The target is a hotdog fold thioesterase from Bacteroidota.

Target sequence: MSSIWKNKFTKETFDSICKSTLAEHLEIELVEVGEDYLKLKMPINEKTKQPMGLLHGGASLALSESAGSIASAMCVDNPFNQQPVGVEINGNHLRSATSGYANSVTKPIKIGRTLHVWNTEIFDDEGRLLCTSRLTIMIVKN

Starting antibody Fv, numbered sequentially along each chain: VH: QVQLQQPGAELVQPGTSVRLSCKASGYTITYYDLHWVKQRPGQGLEWIGEIDPLDGETNYNEKFKTKATLTVDKSSSTAYMQLSSLTSEDSAVYYCTRENSGSGSFRYWGQGTLVTVSA VL: DIQMTQSPASLSASVGETVTITCRASGNIGNDLAWYQQKQGKSPQLLVYNANNLADGVPSRFSGSESGTQYSLKINSLQPEDFGSYYCQHSSDYSWTFGSGTKLELK

A model of the two together, with the target as the first chain:
């Protein structure tokens, strides 16, 4: 199975892109770039929790947004001329979590000319589904 | 890697129909739109239409709306184009090609099927 | 409906020469323009996408440019493998149209 990625990011590239951004602040890390999926992780800590000590739903969607945006950048021929821009994200928060990591798996639904649609599922360290989400990305040409 | 495999040739009778296949391998067919292009011998390229394999939606060049029908079998990763009511005008090479991410251009092409409509 | 006018229909040139092929769109298509090379008996091959971006593996002697609704493919210092047919193609507004083609022949 051939990769969907035109430009796979190394961990060094991912860290560089995320430097001084929300993703760095939330401590989002690249785990794996598969043939047609992307895995990231985000710790469940004081930066990502809501007031009752549970993983914040918004932080989960920030993880999903980051994953889909990076995935789109890896899928285009030239991300300097074909820039991914978030259009809409939705998510269902199905289970709470209080510690460990939020582990995301992002797969394409559609990798089109102008729109990409990414499905992201987020799991706890035990493999239980915390969130399912969908991100629509528009590819803006310069 | 990414391949769009088409049979090399089809010899068909006038007034009949033919179904051309385009087998996608090396990627998941539902991720990208597929397009079909006609080229008569010694002539230029002519866009026939496109199909979104995810939901089966099609968009046709007006010239081909009654000639061509595009379908996809997701389970076999195969796109099909049926050409109906064949005439000598339908003798041509027919390519399938995949729409690129981020542009409306075509990087991956099948080798084409030569359709010959014999009297 | 946006139409593409490609010129010239044929062009004779020698190895080492520089040639330019043009397409003009009847309306605004922005950078939704691609260029293809087709050698006899083969599938088209993408040369340029988004008007001026070179596809992977295409030699740097090829370049695309745009000015208004006019689009050009330039081939510097022609090589023997560059002879064949060339097509422009627009993809604006869910419509795909190819130019009529340019046959580039060895003089």
């Amino acid at each position: 199975m051939s990769s969907i990625w035109k430009n796979k990011f190394t961990k060094e590239t991912f860290d560089s892109i995320c430097k001084s951004t929300l993703a760095e602040h939330l401590e989002i890390e690249l785990v794996e770039v598969g043939e047609d999926y992307l895995k990231l992780k985000m710790p469940i800590n004081e930066k990502t929790k809501q007031p009752m000590g549970l993983l914040h739903g918004g932080a989960s969607l920030a993880l999903s947004e980051s994953a889909g945006s990076i995935a789109s950048a890896m899928c285009v021929d030239n991300p300097f001329n074909q820039q991914p821009v978030g259009v809409e994200i939705n998510g269902n928060h199905l289970r709470s979590a209080t510690s460990g990591y939020a582990n995301s798996v992002t797969k394409p639904i559609k990798i089109g000319r102008t729109l990409h649609v990414w499905n992201t599922e987020i799991f706890d360290d035990e493999g239980r589904l915390l969130c399912t989400s969908r991100l629509t990305i528009m590819i803006v040409k310069n | 890697q990414v391949q769009l495999q088409q049979p090399g040739a089809e010899l068909v009778q006038p007034g009949t129909s033919v179904r051309l296949s385009c087998k996608a391998s090396g990627y998941t067919i539902t991720y990208y739109d597929l397009h079909w292009v006609k080229q008569r011998p010694g002539q230029g390229l002519e866009w026939i239409g496109e199909i979104d394999p995810l939901d089966g939606e099609t968009n046709y060049n007006e010239k081909f709306k009654t000639k061509a029908t595009l379908t996809v079998d997701k389970s076999s990763s195969t796109a099909y184009m049926q050409l109906s009511s064949l005439t000598s005008e339908d003798s041509a090479v027919y390519y399938c090609t995949r729409e690129n991410s981020g542009s409306g251009s075509f990087r991956y092409w099948g080798q084409g099927t030569l359709v010959t409509v014999s009297a | 409906d946006i139409q593409m006018t490609q010129s010239p229909a044929s062009l004779s040139a020698s190895v080492g020469e520089t040639v330019t092929i043009t397409c003009r769109a009847s309306g605004n298509i922005g950078n939704d323009l691609a260029w293809y090379q087709q050698k006899q008996g083969k599938s088209p091959q993408l040369l340029v996408y988004n008007a001026n971006n070179l596809a992977d593996g295409v030699p740097s002697r090829f370049s695309g440019s745009e000015s208004g609704t006019q689009y050009s493919l330039k081939i510097n210092s022609l090589q023997p493998e560059d002879f064949g047919s060339y097509y422009c193609q627009h993809s604006s507004d869910y419509s795909w149209t190819f130019g009529s083609g340019t046959k580039l022949e060895l003089k």

The structures and binding effects described here all come from computation, not from measurement.

## Variant 1: heavy-chain D52, S101 and S103

After heavy-chain D52→E, S101→G and S103→K, the binder is predicted to hold the target more loosely than the starting design, our first template. In CDR-H2, E52 keeps the salt bridge to target K110. In CDR-H3, G101 gives up the serine's hydrogen bond to target H116, K103 only grazes the surface, and neighbouring G102 loses its backbone hydrogen bond to target R113. A less well anchored loop could explain the decline, though the mutations cannot be separated.

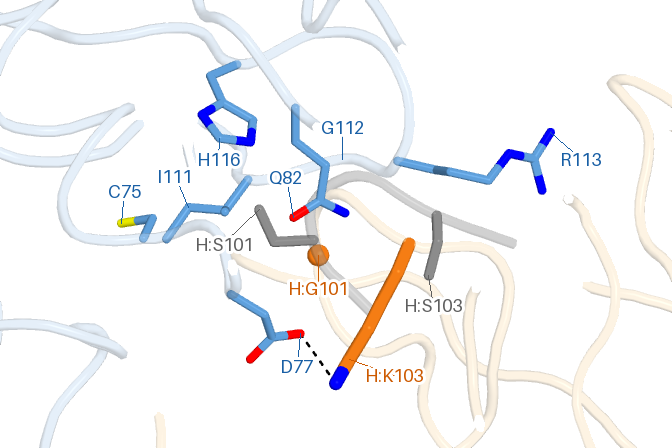
Heavy-chain S101→G and S103→K near target Q82, R113 and H116, with old side chains gray, new ones orange and target residues blue. Only one of the repeated predictions is pictured each time, with dashes for its possible hydrogen bonds; the text goes by what most predictions agree on, which may be fewer bonds.

## Variant 2: heavy-chain D33, L54 and S101

I read heavy-chain D33→Y, L54→F and S101→G as a large loss for predicted binding. No reliable complex emerges, so there are no new contacts to inspect. The mutations remove a salt bridge to target K110 and the hydrogen bond to target H116, and enlarge a residue that only brushed target I109. Variant 1 still docks with G101, so I suspect the aromatics or the combination.

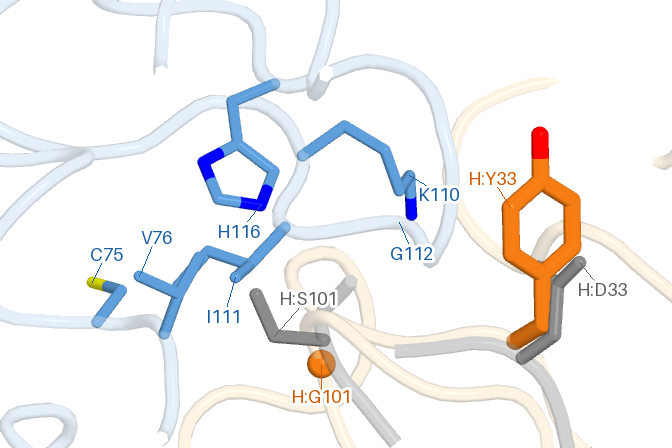
Heavy-chain S101→G and D33→Y with target K110, I111 and H116.

## Variant 3: heavy-chain D33

With heavy-chain D33→A, predicted affinity shows no real departure from the template. The CDR-H1 salt bridge to target K110 disappears, and alanine makes no lasting contact. That bridge seems dispensable, perhaps because heavy-chain D52 also pairs with the lysine. New packing of heavy-chain L54 on target I109 may compensate too. The template keeps D33.

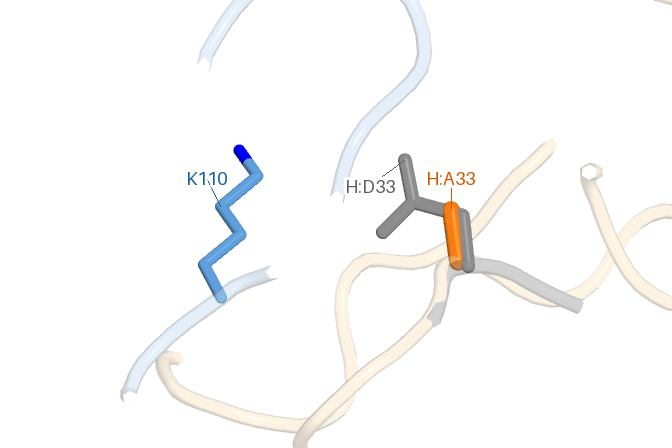
Heavy-chain D33→A beside target K110.

## Variant 4: heavy-chain Y31 and S103, light-chain N50

For the variant combining heavy-chain Y31→L and S103→Q with light-chain N50→R, the modelled interface binds far worse, and the antibody finds no convincing placement. In the template, S103 and N50 are marginal, whereas Y31 lies against target I4, P108 and I111 and hydrogen-bonds to target D36. Leucine lacks both the broad ring and the hydroxyl, making it my main suspect, although it is not tested alone.

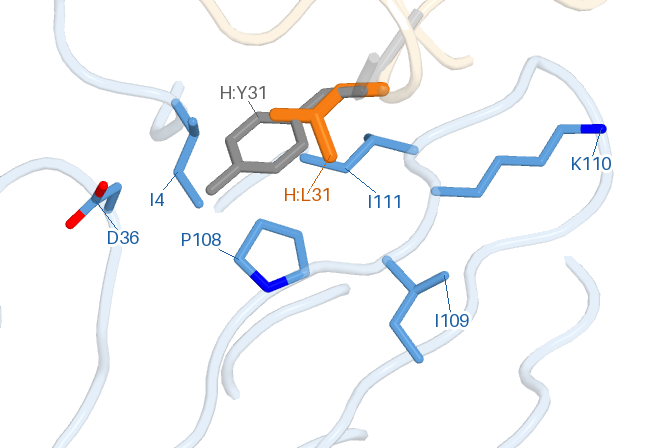
Heavy-chain Y31→L among target I4, D36, P108 and I111.

## Variant 5: heavy-chain Y32, D33 and S101

After heavy-chain Y32→E, D33→N and S101→R, the expected grip is far looser than the template's, with no dependable docking. Since alanine is tolerated at 33, the other mutations look more suspicious. Glutamate puts a charge where a ring rested on hydrophobic target I111, and arginine needs much more room than the serine that bonded to target H116.

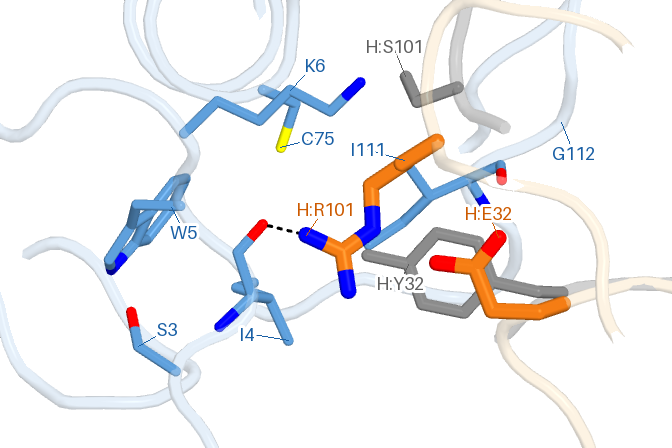
Heavy-chain S101→R and Y32→E near target I4, K6 and I111.

## Variant 6: heavy-chain D33

As I see it, heavy-chain D33→E is a non-event for predicted binding. The longer acid keeps the salt bridge to target K110 and adds some packing against it. Alanine, aspartate and glutamate all fare similarly, suggesting that this position contributes little, and the template stands.

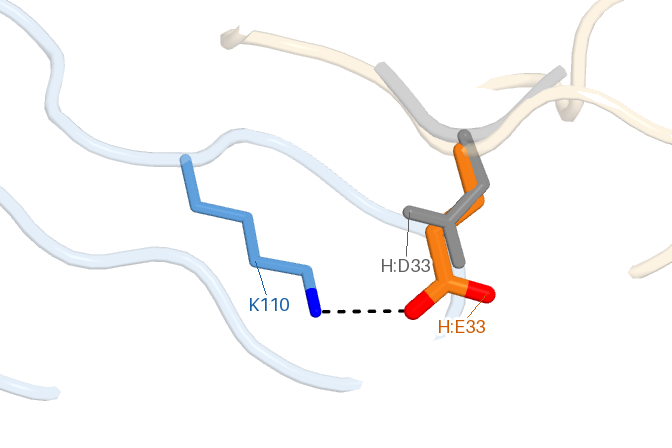
Heavy-chain D33→E beside target K110.

## Variant 7: heavy-chain T30

Heavy-chain T30→Y brings a decline in computed affinity from the template. Threonine only skims target I109 and K110, and tyrosine does no more. Heavy-chain R107 now sits near the like-charged target K6, but that also happens harmlessly in variant 3, so the contacts do not really explain the loss.

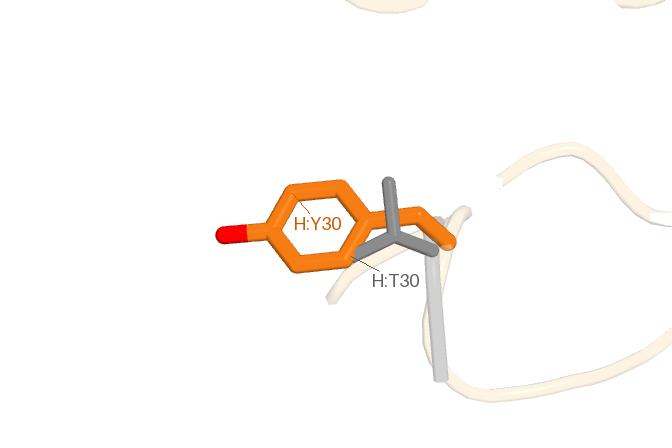
Heavy-chain T30→Y, with no target residue near enough to draw.

## Variant 8: heavy-chain T30, N100 and S101

With heavy-chain T30→I, N100→G and S101→K, the interface is predicted to bind much worse, and no trustworthy arrangement forms. T30 and N100 had only glancing contacts, while S101 had its bond to target H116. As in variant 5, a long cation at 101 accompanies the collapse, perhaps through crowding or repulsion on a surface bearing target K6 and R113. Glycine could also slacken the loop.

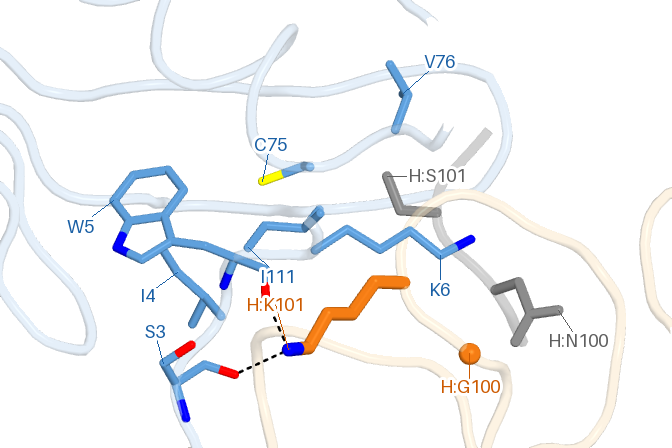
Heavy-chain S101→K and N100→G near target K6, C75 and I111.

## Variant 9: heavy-chain Y31

After heavy-chain Y31→W, the binder is predicted to hold on more tightly than the template. Tryptophan keeps the packing on target I4, P108 and I111 and the backbone pairing with I111. It trades the hydrogen bond to target D36 for packing on that residue, and reaches target M1. I infer that broad coverage of this largely nonpolar patch matters more than the hydroxyl. Light-chain D32 also gains a salt bridge to target R113. This variant becomes the template.

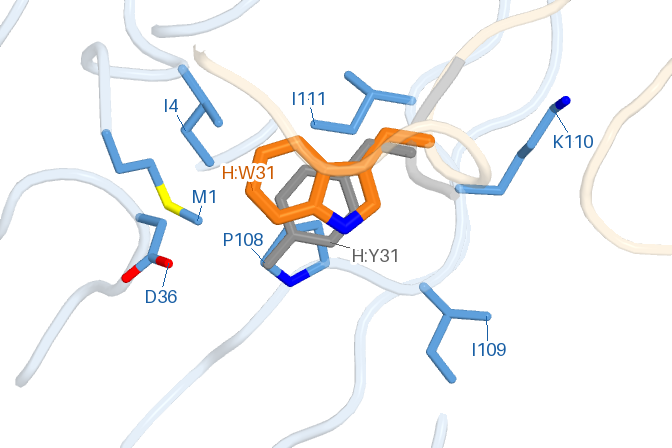
Heavy-chain Y31→W among target M1, I4, D36, P108 and I111.

## Variant 10: heavy-chain D52

To my eye, heavy-chain D52→W is a severe loss for predicted binding. The salt bridge to target K110 can no longer form, and the model yields no credible complex. Glutamate here preserved both bridge and docking in variant 1, so the site probably needs an acid, lacks room for an indole, or both.

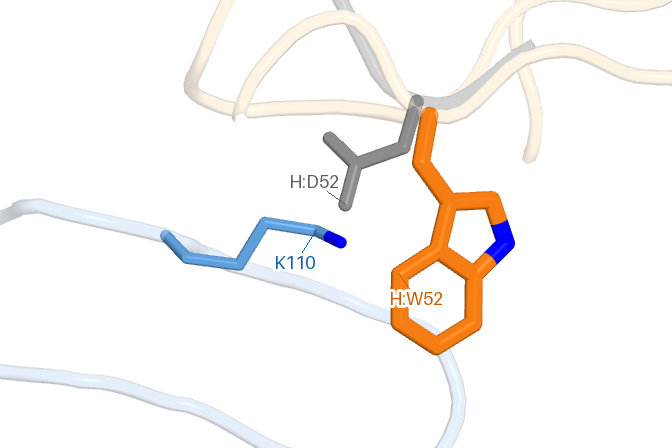
Heavy-chain D52→W beside target K110.

## Variant 11: heavy-chain Y32, light-chain D32 and N53

Heavy-chain Y32→L with light-chain D32→H and N53→S gives a steep decline in predicted affinity, leaving the binding geometry unresolved. Several supports are altered at once: the ring on target I111, the CDR-L1 acid bridging target R113 and K141, and the CDR-L2 amide bonded to target N78 and N81. Any of these could be responsible, and the W31 template stays.

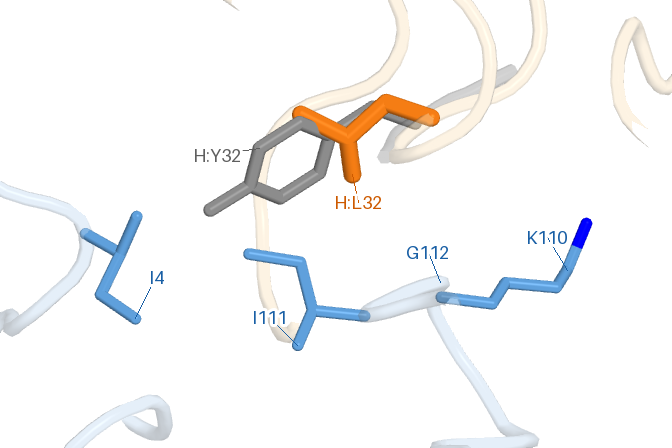
Heavy-chain Y32→L near target I4 and I111.

## Variant 12: heavy-chain N100, G102 and S103

For the heavy-chain N100→D, G102→S and S103→N variant, the modelled interface binds better than the template's. D100 turns a glancing position into a salt bridge with target K6, despite lying near the like-charged target D77. Glycine at 102 offered only backbone bonds, to target Q82 and R113. Serine keeps the former, loses the latter, packs on target K6, V76 and D77, and adds hydrogen bonds to D77 and Q82. N103, where serine scarcely touched, also bonds to D77, as does light-chain N50.

Short polar side chains seem well matched to this polar patch. No mutation can claim the gain individually, and all three enter the template.

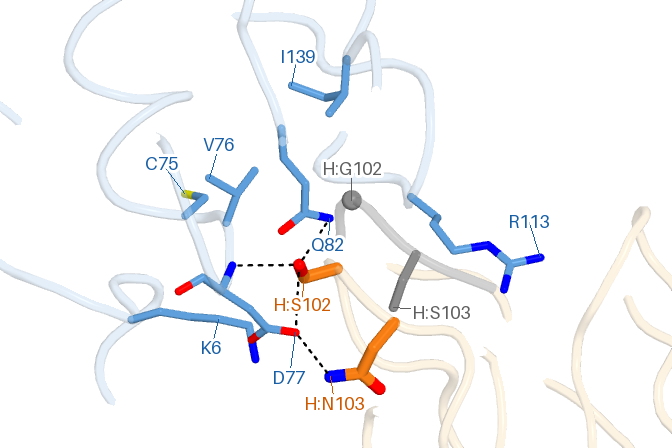
Heavy-chain G102→S and S103→N with target K6, V76, D77 and Q82.

## Variant 13: heavy-chain S102

After heavy-chain S102→R, the predicted hold is looser than the template's. Arginine still packs in the same area and keeps the backbone bond to target Q82, but serine's other hydrogen bonds to target D77 and Q82 vanish, and no salt bridge to D77 replaces them. The heavy-chain salt bridges from E99 to target R113 and from D100 to target K6 also break. The long side chain probably disturbs the loop's fit, so S102 stays.

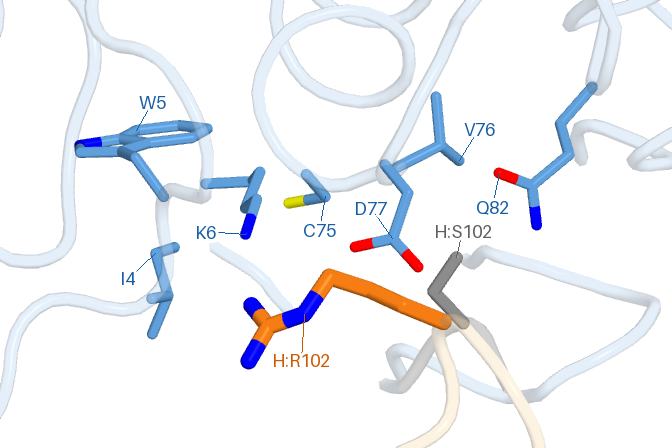
Heavy-chain S102→R near target K6, C75, V76, D77 and Q82.

## Variant 14: light-chain S91

I take light-chain S91→Y, in CDR-L3, to be neutral for predicted binding. The backbone hydrogen bond to target R113 survives, while the side-chain bond goes and the ring finds nothing new. A few contacts elsewhere slip, including that of light-chain N50 with target D77, at no evident cost. The serine hydroxyl appears inessential, and the template is unchanged.

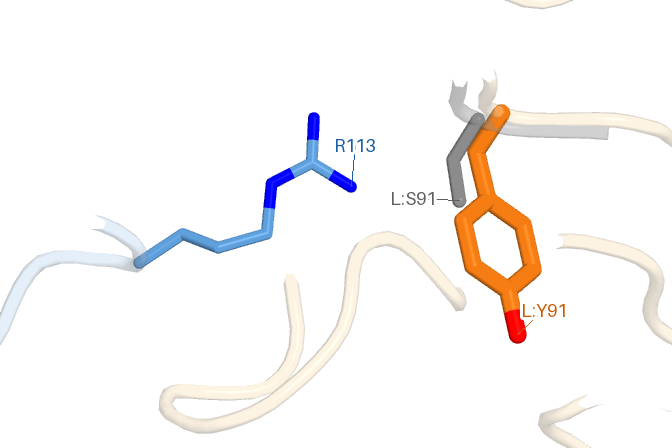
Light-chain S91→Y beside target R113.

## Variant 15: heavy-chain Y32

With heavy-chain Y32→W, computed affinity improves on the template. Tyrosine packed only on target I111, whereas tryptophan also reaches target I4 and hydrogen-bonds to the I111 backbone. Heavy-chain S101 shifts its bond from the target C75 backbone to that of I111, and light-chain Y94 gains packing on target R113. The indole likely suits this spot by offering a wider nonpolar face together with an NH donor. The mutation is kept.

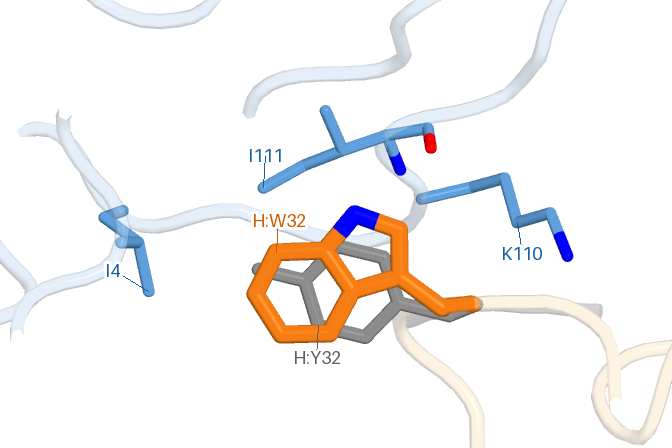
Heavy-chain Y32→W with target I4, K110 and I111.

## What the target wants

Variant 15 is the best design overall, carrying heavy-chain Y31→W, Y32→W, N100→D, G102→S and S103→N. It is predicted to bind far better than the start, with a confidently modelled interface.

Final sequence: VH: QVQLQQPGAELVQPGTSVRLSCKASGYTITWWDLHWVKQRPGQGLEWIGEIDPLDGETNYNEKFKTKATLTVDKSSSTAYMQLSSLTSEDSAVYYCTREDSSNGSFRYWGQGTLVTVSA VL: DIQMTQSPASLSASVGETVTITCRASGNIGNDLAWYQQKQGKSPQLLVYNANNLADGVPSRFSGSESGTQYSLKINSLQPEDFGSYYCQHSSDYSWTFGSGTKLELK

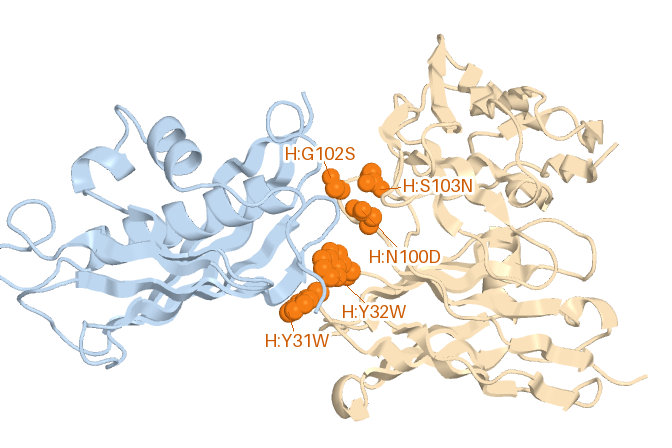
The final complex, with the target pale blue, the binder pale orange and side chains that differ from the start as orange spheres.

The predictions favor large aromatics at heavy-chain 31 and 32, with tryptophans covering target I4, P108 and I111. In CDR-H3 they favor short polar residues, supported as a set: heavy-chain D100 facing target K6, S101 against the target backbone, and S102 and N103 around target D77 and Q82. The best design also retains acids opposite the target's basic residues, with heavy-chain D52 at K110, heavy-chain E99 at R113 and light-chain D32 at K141. Heavy-chain 33 and light-chain 91 tolerate the single mutations tried, without benefit.

The predictions argue against tryptophan at heavy-chain 52, arginine at 102 and tyrosine at 30. Leucine at heavy-chain 31 or 32, glutamate at 32 and long cations at 101 also look risky, though that evidence comes only from combined mutations.